Client: The target is the damage-inducible protein DinB from Chloroflexota: MTASTPREVTVSDVISELFRHNLWANLRLLDASRALSAAQLQATVPGTYGSVHHTLWHIVACEERYVALLTNEWPERPLGELRRAPPLDDLVVSARRTGMALLRAAREANPGRVLRGVWQGRPYAFPVAVPLVQAITHGAEHRAQVAVVLSRQGVTPPERDGWAYHAAGGLRA

The starting minibinder is: MPFNLFPPSSPRARRRLRALQALSAGLDPADQFRVFMDNPFAPDDDDDDDDYIAMVRRRVRDLERRRRR

Here is the predicted structure of the unmutated complex.
């Protein structure tokens, strides 16, 4: 048995909770999607990104790009290269892997790091925080669109905000 | 990032990359990269590119609008 020592809470621990919540919220909607009929999963609402399935696929595909920018690691089969939406079980696997990679990158980020490179012959430079903030805001935006689609199908969207995350045991750190 | 971090690997992805490049060409380089990062090439099951092009065009328009403020 290892004895535990109380650990001092840091700013990095607070930032980590944004990414723990992000993964948790994505998984909440993925799990809820398992109960949808094929028609519900494919239904669309004008003004939203797309179906529940396509929007969740899009969220995780973008997270893969943010991780690749942060870590130079890219999955062998990127979600953005698939010909069709992956089965939900495969999407869950990708969401866990990529969400954990985002969490690790956020926890380990040097705040002064600038992500530099060349894309399409043109230079780019962004503070390391940029793709991290984008992952959170982009995820929240698209999850709200999934909730709109679910509501229009008569399906109550699962709670996925910070209060629900805390009720589920989050923020205990 | 010296290696090919975001290679298109299919004819569909190559078509969509070219469309994205054309639609975003008038933006400054940072905004061109933003459009690329947030618009993966396979957001739907269709081989038709119309929905993809519409999504990218909307993003470009939003960025152009913000620049004018």
């Amino acid at each position: 048995m290892t004895a535990s020592t109380p650990r001092e809470v840091t700013v990095s621990d607070v930032i980590s909770e944004l990414f723990r919540h992000n993964l948790w919220a994505n998984l909440r909607l993925l799990d809820a999607s398992r109960a949808l009929s094929a028609a519900q999963l494919q239904a669309t609402v004008p003004g939203t990104y797309g179906s529940v399935h396509h929007t969740l696929w899009h969220i995780v595909a973008c997270e893969e790009r943010y991780v690749a920018l942060l870590t130079n690691e890219w999955p062998e089969r990127p979600l953005g290269e698939l010909r069709r939406a992956p089965p939900l079980d495969d999407l869950v696997v990708s969401a866990r892997r990529t969400g954990m990679a985002l969490l690790r990158a956020a926890r380990e980020a040097n705040p002064g790091r600038v992500l530099r490179g060349v894309w399409q012959g043109r230079p780019y430079a962004f503070p390391v925080a940029v793709p991290l903030v984008q992952a959170i805001t982009h995820g929240a935006e698209h999850r709200a669109q999934v909730a709109v689609v679910l509501s229009r199908q008569g399906v109550t969207p699962p709670e996925r905000d910070g209060w629900a995350y805390h009720a589920a045991g989050g923020l205990r750190a | 990032m010296p290696f090919n971090l975001f290679p298109p690997s299919s004819p569909r992805a190559r078509r969509r990359l070219r469309a994205l490049q054309a639609l975003s060409a008038g933006l400054d380089p940072a905004d061109q990269f933003r459009v690329f990062m947030d618009n993966p090439f396979a957001p739907d099951d269709d081989d038709d590119d119309d929905d993809y092009i519409a999504m990218v065009r909307r993003r470009v328009r939003d960025l152009e609008r913000r620049r004018r403020r």

Consultant: The structures and binding effects here may be plausible, but all are computed rather than measured.

Client: Binder loop residue F6 aside, take F36 in helix 2, which lies against target R65 and W119 and hydrogen-bonds to R65 through its backbone. Does binding survive F36→Q intact?

Consultant: No, it is predicted to weaken sharply, with no reliable bound arrangement. A polar amide probably cannot replace the ring against these broad side chains.

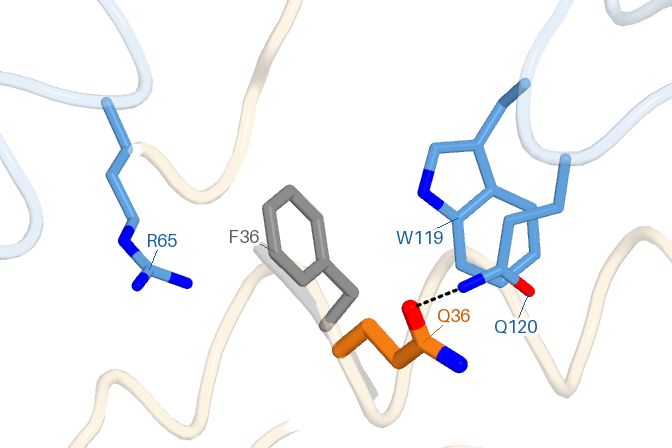
F36→Q beside target R65 and W119, with the old side chain gray, the new one orange and target residues blue. In every panel, a dashed line is a polar contact in that particular model; the text follows the consensus of the predictions, so the two can differ.

Client: Binder loop residue S9 hydrogen-bonds to target E81. Is binding lost with S9→K?

Consultant: No, predicted binding improves, and this variant becomes the parent. K9 keeps the backbone bond and rests against target P78 and E81. Its reach and positive charge likely suit this acidic loop.

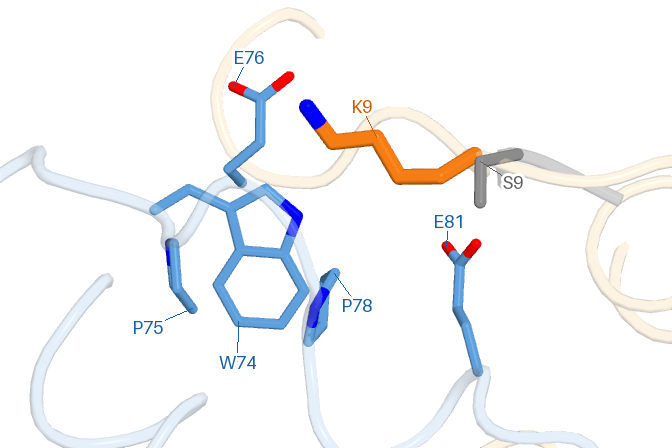
S9→K with target E76, P78 and E81.

Client: Binder M37, in helix 2, nestles against target R65, Y66 and L69. Rank M37→E against the parent.

Consultant: The parent is predicted to bind far more strongly; the variant finds no convincing placement. Burying a charge here is probably costly, even near an arginine.

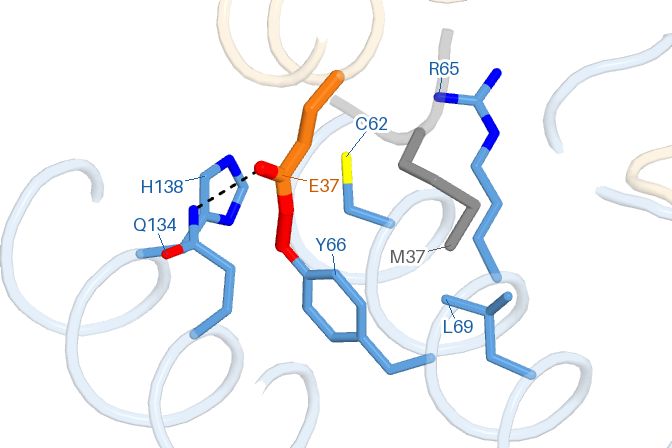
M37→E with target R65, Y66 and L69.

Client: Binder loop residue P40 touches target A61 and C62. How does P40→H affect recognition?

Consultant: Predicted recognition suffers. H40 reaches target W57 and hydrogen-bonds to H58, but binder F6 loses target R65 and A68. The larger side chain may unsettle the fit elsewhere.

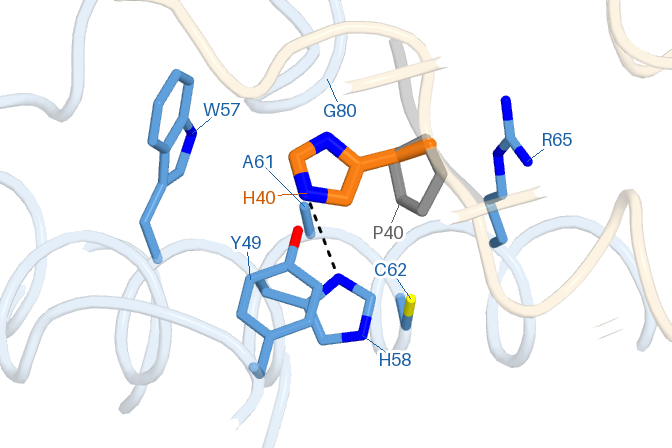
P40→H with target W57, H58, A61 and C62.

Client: Back to binder F36, against target R65 and W119. Is F36→M favourable or unfavourable?

Consultant: Strongly unfavourable, by prediction. M36 keeps W119 but loses R65, backbone bond included. Being hydrophobic seems insufficient; the flat ring probably matters.

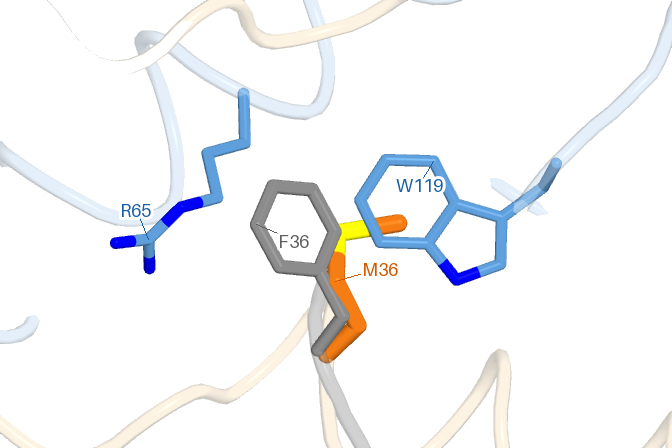
F36→M with target R65 and W119.

Client: In the binder, helix 2's F33 meets target L69, W119, Y124 and F126, loop residue D44 grazes H54 and R83, and helix 3's M55 touches Y49. Do F33→S, D44→T and M55→R together hurt or help?

Consultant: They hurt predicted binding badly, leaving no trustworthy complex. Stripping hydrophobic cover from the aromatic patch is a plausible cause, though no swap is isolated.

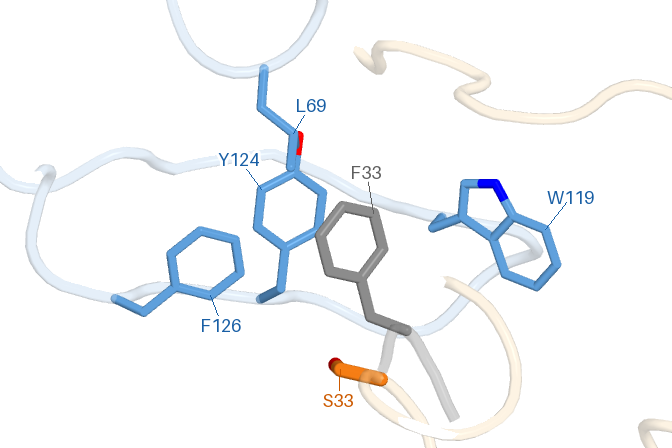
F33→S with target L69, W119, Y124 and F126.

Client: In binder helix 1, R12 skims target L82 and R83, and A13 touches E81; binder M55 still meets Y49. Does binding survive R12→Q, A13→E and M55→Q?

Consultant: It weakens in the prediction. Q12 hydrogen-bonds to target R83 and Q55 keeps Y49, but E13 sits close to E81. Repulsion between those acids may contribute.

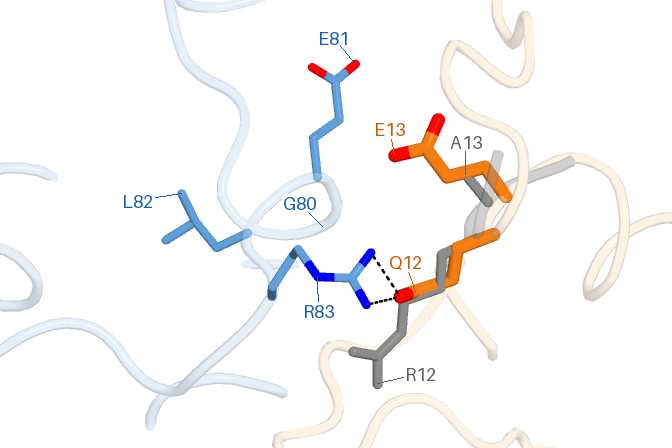
A13→E and R12→Q with target E81, L82 and R83.

Client: Binder loop residue F41 shares a backbone hydrogen bond with target G80. Is binding lost with F41→Y?

Consultant: Predicted binding declines. The bond disappears, and Y41 only brushes target R65, G80 and E81. The added hydroxyl may be awkward to accommodate.

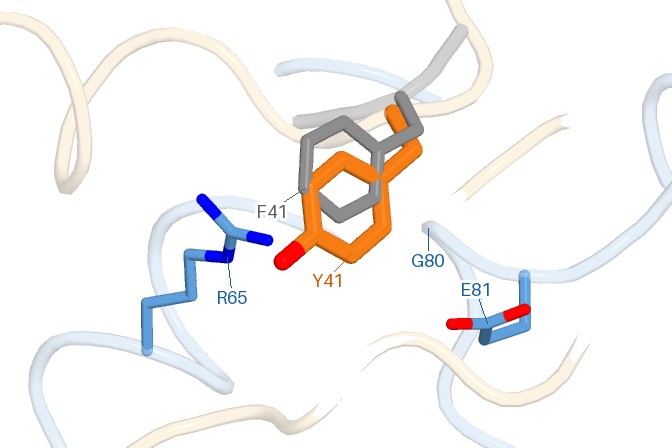
F41→Y with target R65, G80 and E81.

Client: Binder loop residue N4 has no lasting target contact, F41 bonds to target G80, and D44 grazes H54 and R83. Rank N4→D, F41→L and D44→E together against the parent.

Consultant: The variant is predicted to be stronger and becomes the parent. L41 settles against target H54, W57, H58 and G80, while D4 and E44 contribute little contact. Leucine's fit may explain the gain, but the credit cannot be separated.

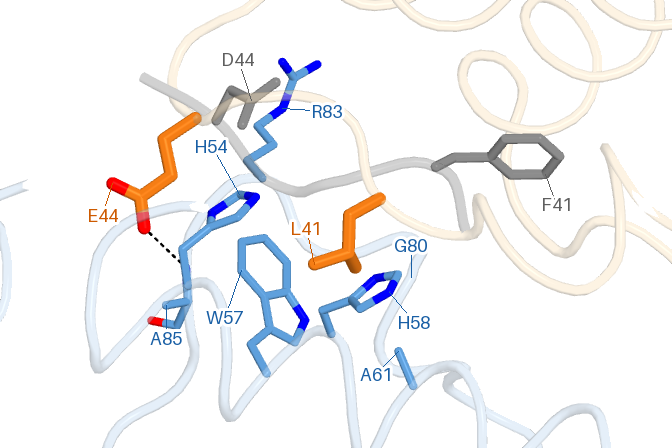
F41→L and D44→E with target H54, W57, H58 and G80.

Client: Binder K9 lies along target E76, P78 and E81, F33 covers the aromatic patch, and loop residue D47 forms a salt bridge with target R83. What do K9→H, F33→Y and D47→Y do to recognition?

Consultant: Predicted recognition suffers severely, with no dependable docking. Removing charges that complement the target and adding a hydroxyl at a greasy patch could each contribute.

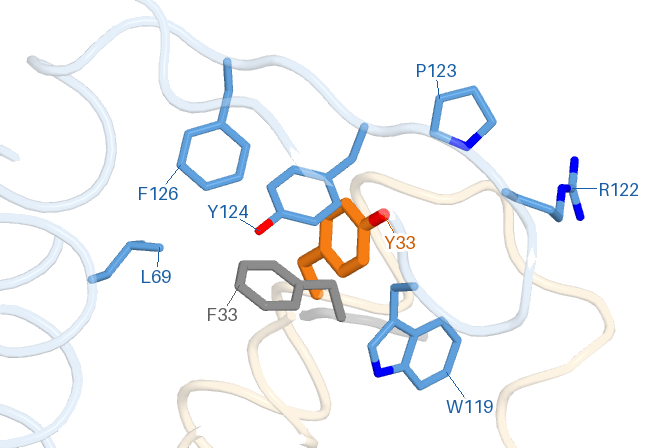
F33→Y with target L69, W119, Y124 and F126.

Client: Binder loop residue F6 sits among target R65, A68, L69 and W74. State whether F6→I is favourable.

Consultant: It is predicted to be very unfavourable. I6 retains only W74, and the binder shifts. A shorter, branched side chain probably cannot span this site.

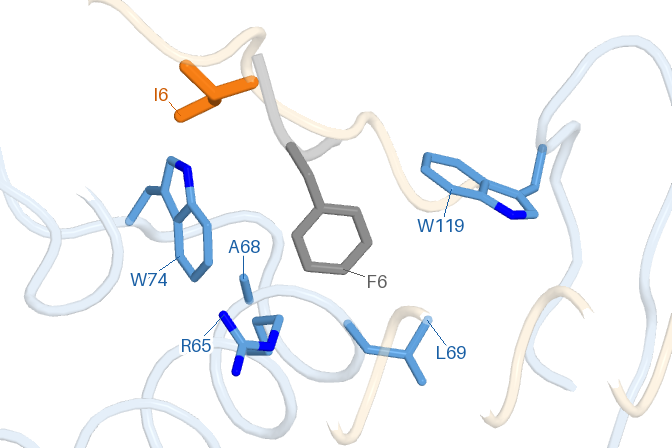
F6→I with target R65, A68, L69 and W74.

Client: Binder loop residue S10 hydrogen-bonds to target E81, F36 rests on R65 and W119, and E44 grazes H54. Do S10→N, F36→S and E44→S hurt or help?

Consultant: They hurt greatly in the model, which yields no credible complex. Losing F36 could be enough, judging by its single swaps, though the others may add to it.

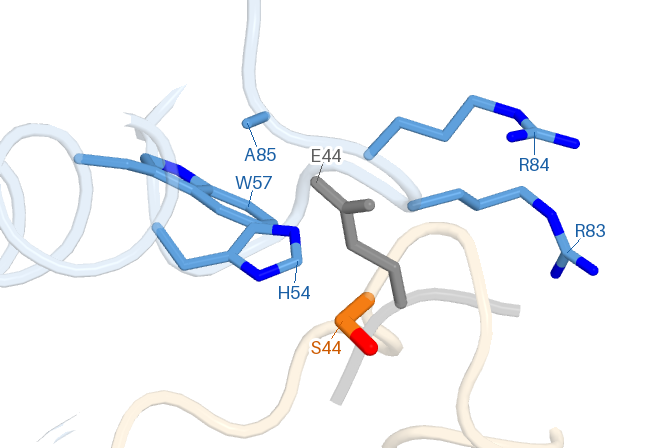
E44→S with target H54, W57 and R83.

Client: In the binder, loop residue P8 skims target E81, helix 1's L20 touches W119, and helix 2's P29 touches R122. Does binding survive P8→A, L20→W and P29→Y?

Consultant: No, predicted binding falls steeply. Y29 gains hydrogen bonds to the backbone of target W119 and R122, and A8 still skims E81. However, W20 makes no stable contact, and binder F6 loses target A68 and L69. Those losses may outweigh the new bonds.

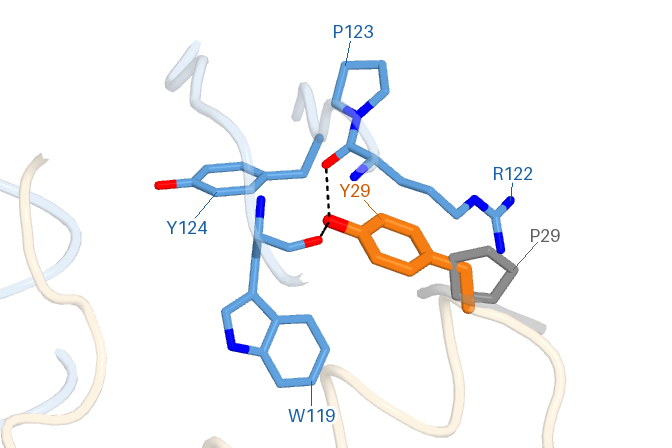
P29→Y with target W119, R122 and P123.

Client: Binder loop residue P2 touches target V118, F33 covers the aromatic patch, and L41 adjoins H54, W57, H58 and G80. Is binding lost with P2→R, F33→H and L41→I?

Consultant: Yes, predicted binding drops heavily, and the binder's position becomes uncertain. Histidine may be too polar for the patch, but the cause remains unresolved.

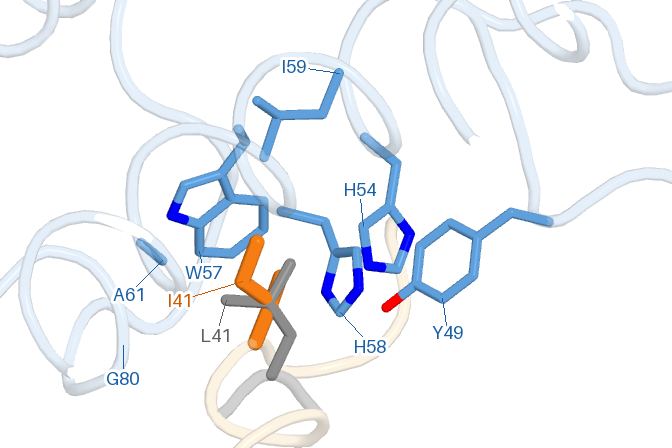
L41→I with target H54, W57, H58 and G80.

Client: Return to binder F6, among target R65, A68, L69 and W74. Rank F6→Y against the parent.

Consultant: The parent is expected to bind much more strongly. Y6 keeps R65 and W74 but loses A68 and L69. Together with isoleucine, this suggests a site needing both phenylalanine's shape and its nonpolar tip.

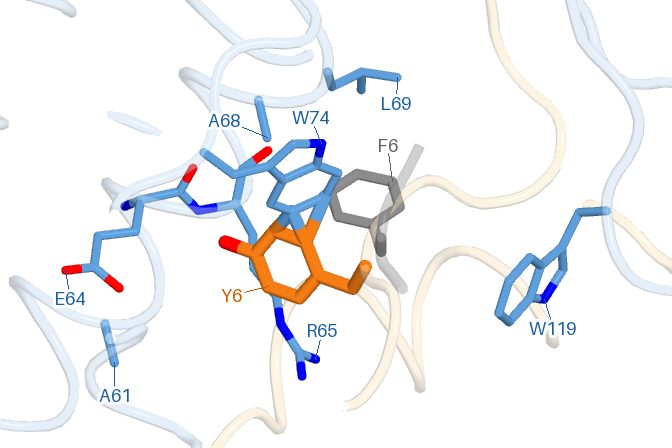
F6→Y with target R65, A68, L69 and W74.

Client: Binder loop residue P7 touches and backbone-bonds to target W74, L41 adjoins H54, W57, H58 and G80, and E44 grazes H54. How do P7→F, L41→M and E44→L affect recognition?

Consultant: Modelled recognition suffers greatly. M41 and L44 both reach target H54 and W57, but F7 loses W74. Proline may hold that loop in shape, though its role is not isolated.

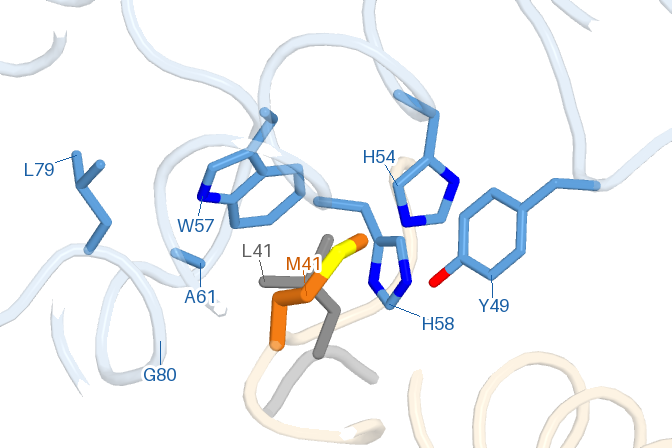
L41→M with target Y49, H54, W57 and H58.

Client: Binder D28, in helix 2, makes no regular target contact; F33 meets target L69, W119, Y124 and F126, and L41 adjoins H54, W57, H58 and G80. Are D28→S, F33→M and L41→Q together favourable?

Consultant: Favourable, by prediction, so all are kept. S28 stays clear of the target, and M33 retains W119 and Y124. Q41 touches W57, H58 and G80, hydrogen-bonds to H58, and bonds to Y49 through its backbone. These bonds may help, but no single swap can claim the gain.

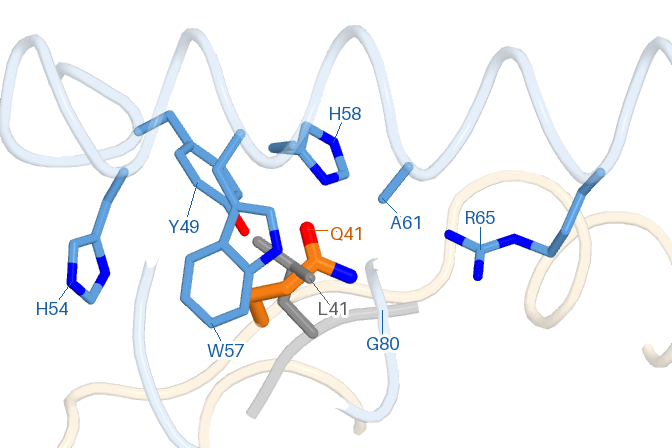
L41→Q with target Y49, W57, H58 and G80.

Client: Which design is best overall?

Consultant: That one, predicted to bind far better than the start, with a confidently modelled interface. It carries N4→D, S9→K, D28→S, F33→M, F41→Q and D44→E: MPFDLFPPKSPRARRRLRALQALSAGLSPADQMRVFMDNPQAPEDDDDDDDYIAMVRRRVRDLERRRRR

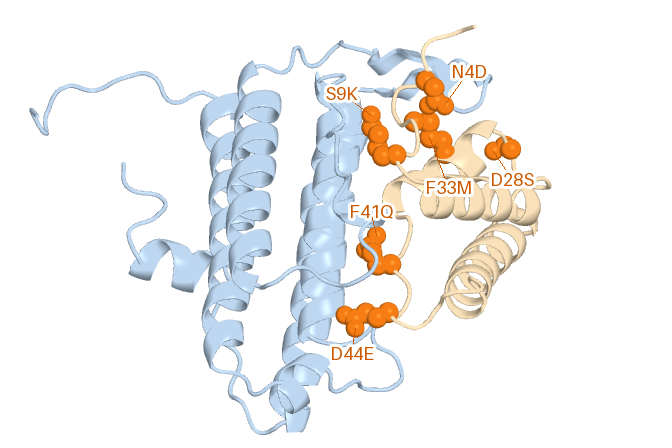
The final complex, with the target pale blue, the binder pale orange and the changed side chains as orange spheres.

Client: What does this target want from a binder?

Consultant: The predictions favor a hydrophobic core around target R65, L69, W74 and W119, supplied by binder F6, F36 and M37. Both phenylalanines resist every replacement tried, and an acid at 37 fares badly. Binder position 33 appears to suit phenylalanine or methionine; more polar choices occur only in poorly performing combinations.

Around that core, the predictions favor lysine at binder position 9, near target E76 and E81, and leucine or glutamine at 41, against W57 and H58. The best design also keeps proline at 7 and 40, D38 bonding to target Y66 and Q134, and D47 paired with R83. They argue against tyrosine at 41, histidine at 40, possibly an acid beside target E81, and new peripheral contacts that come at the core's expense.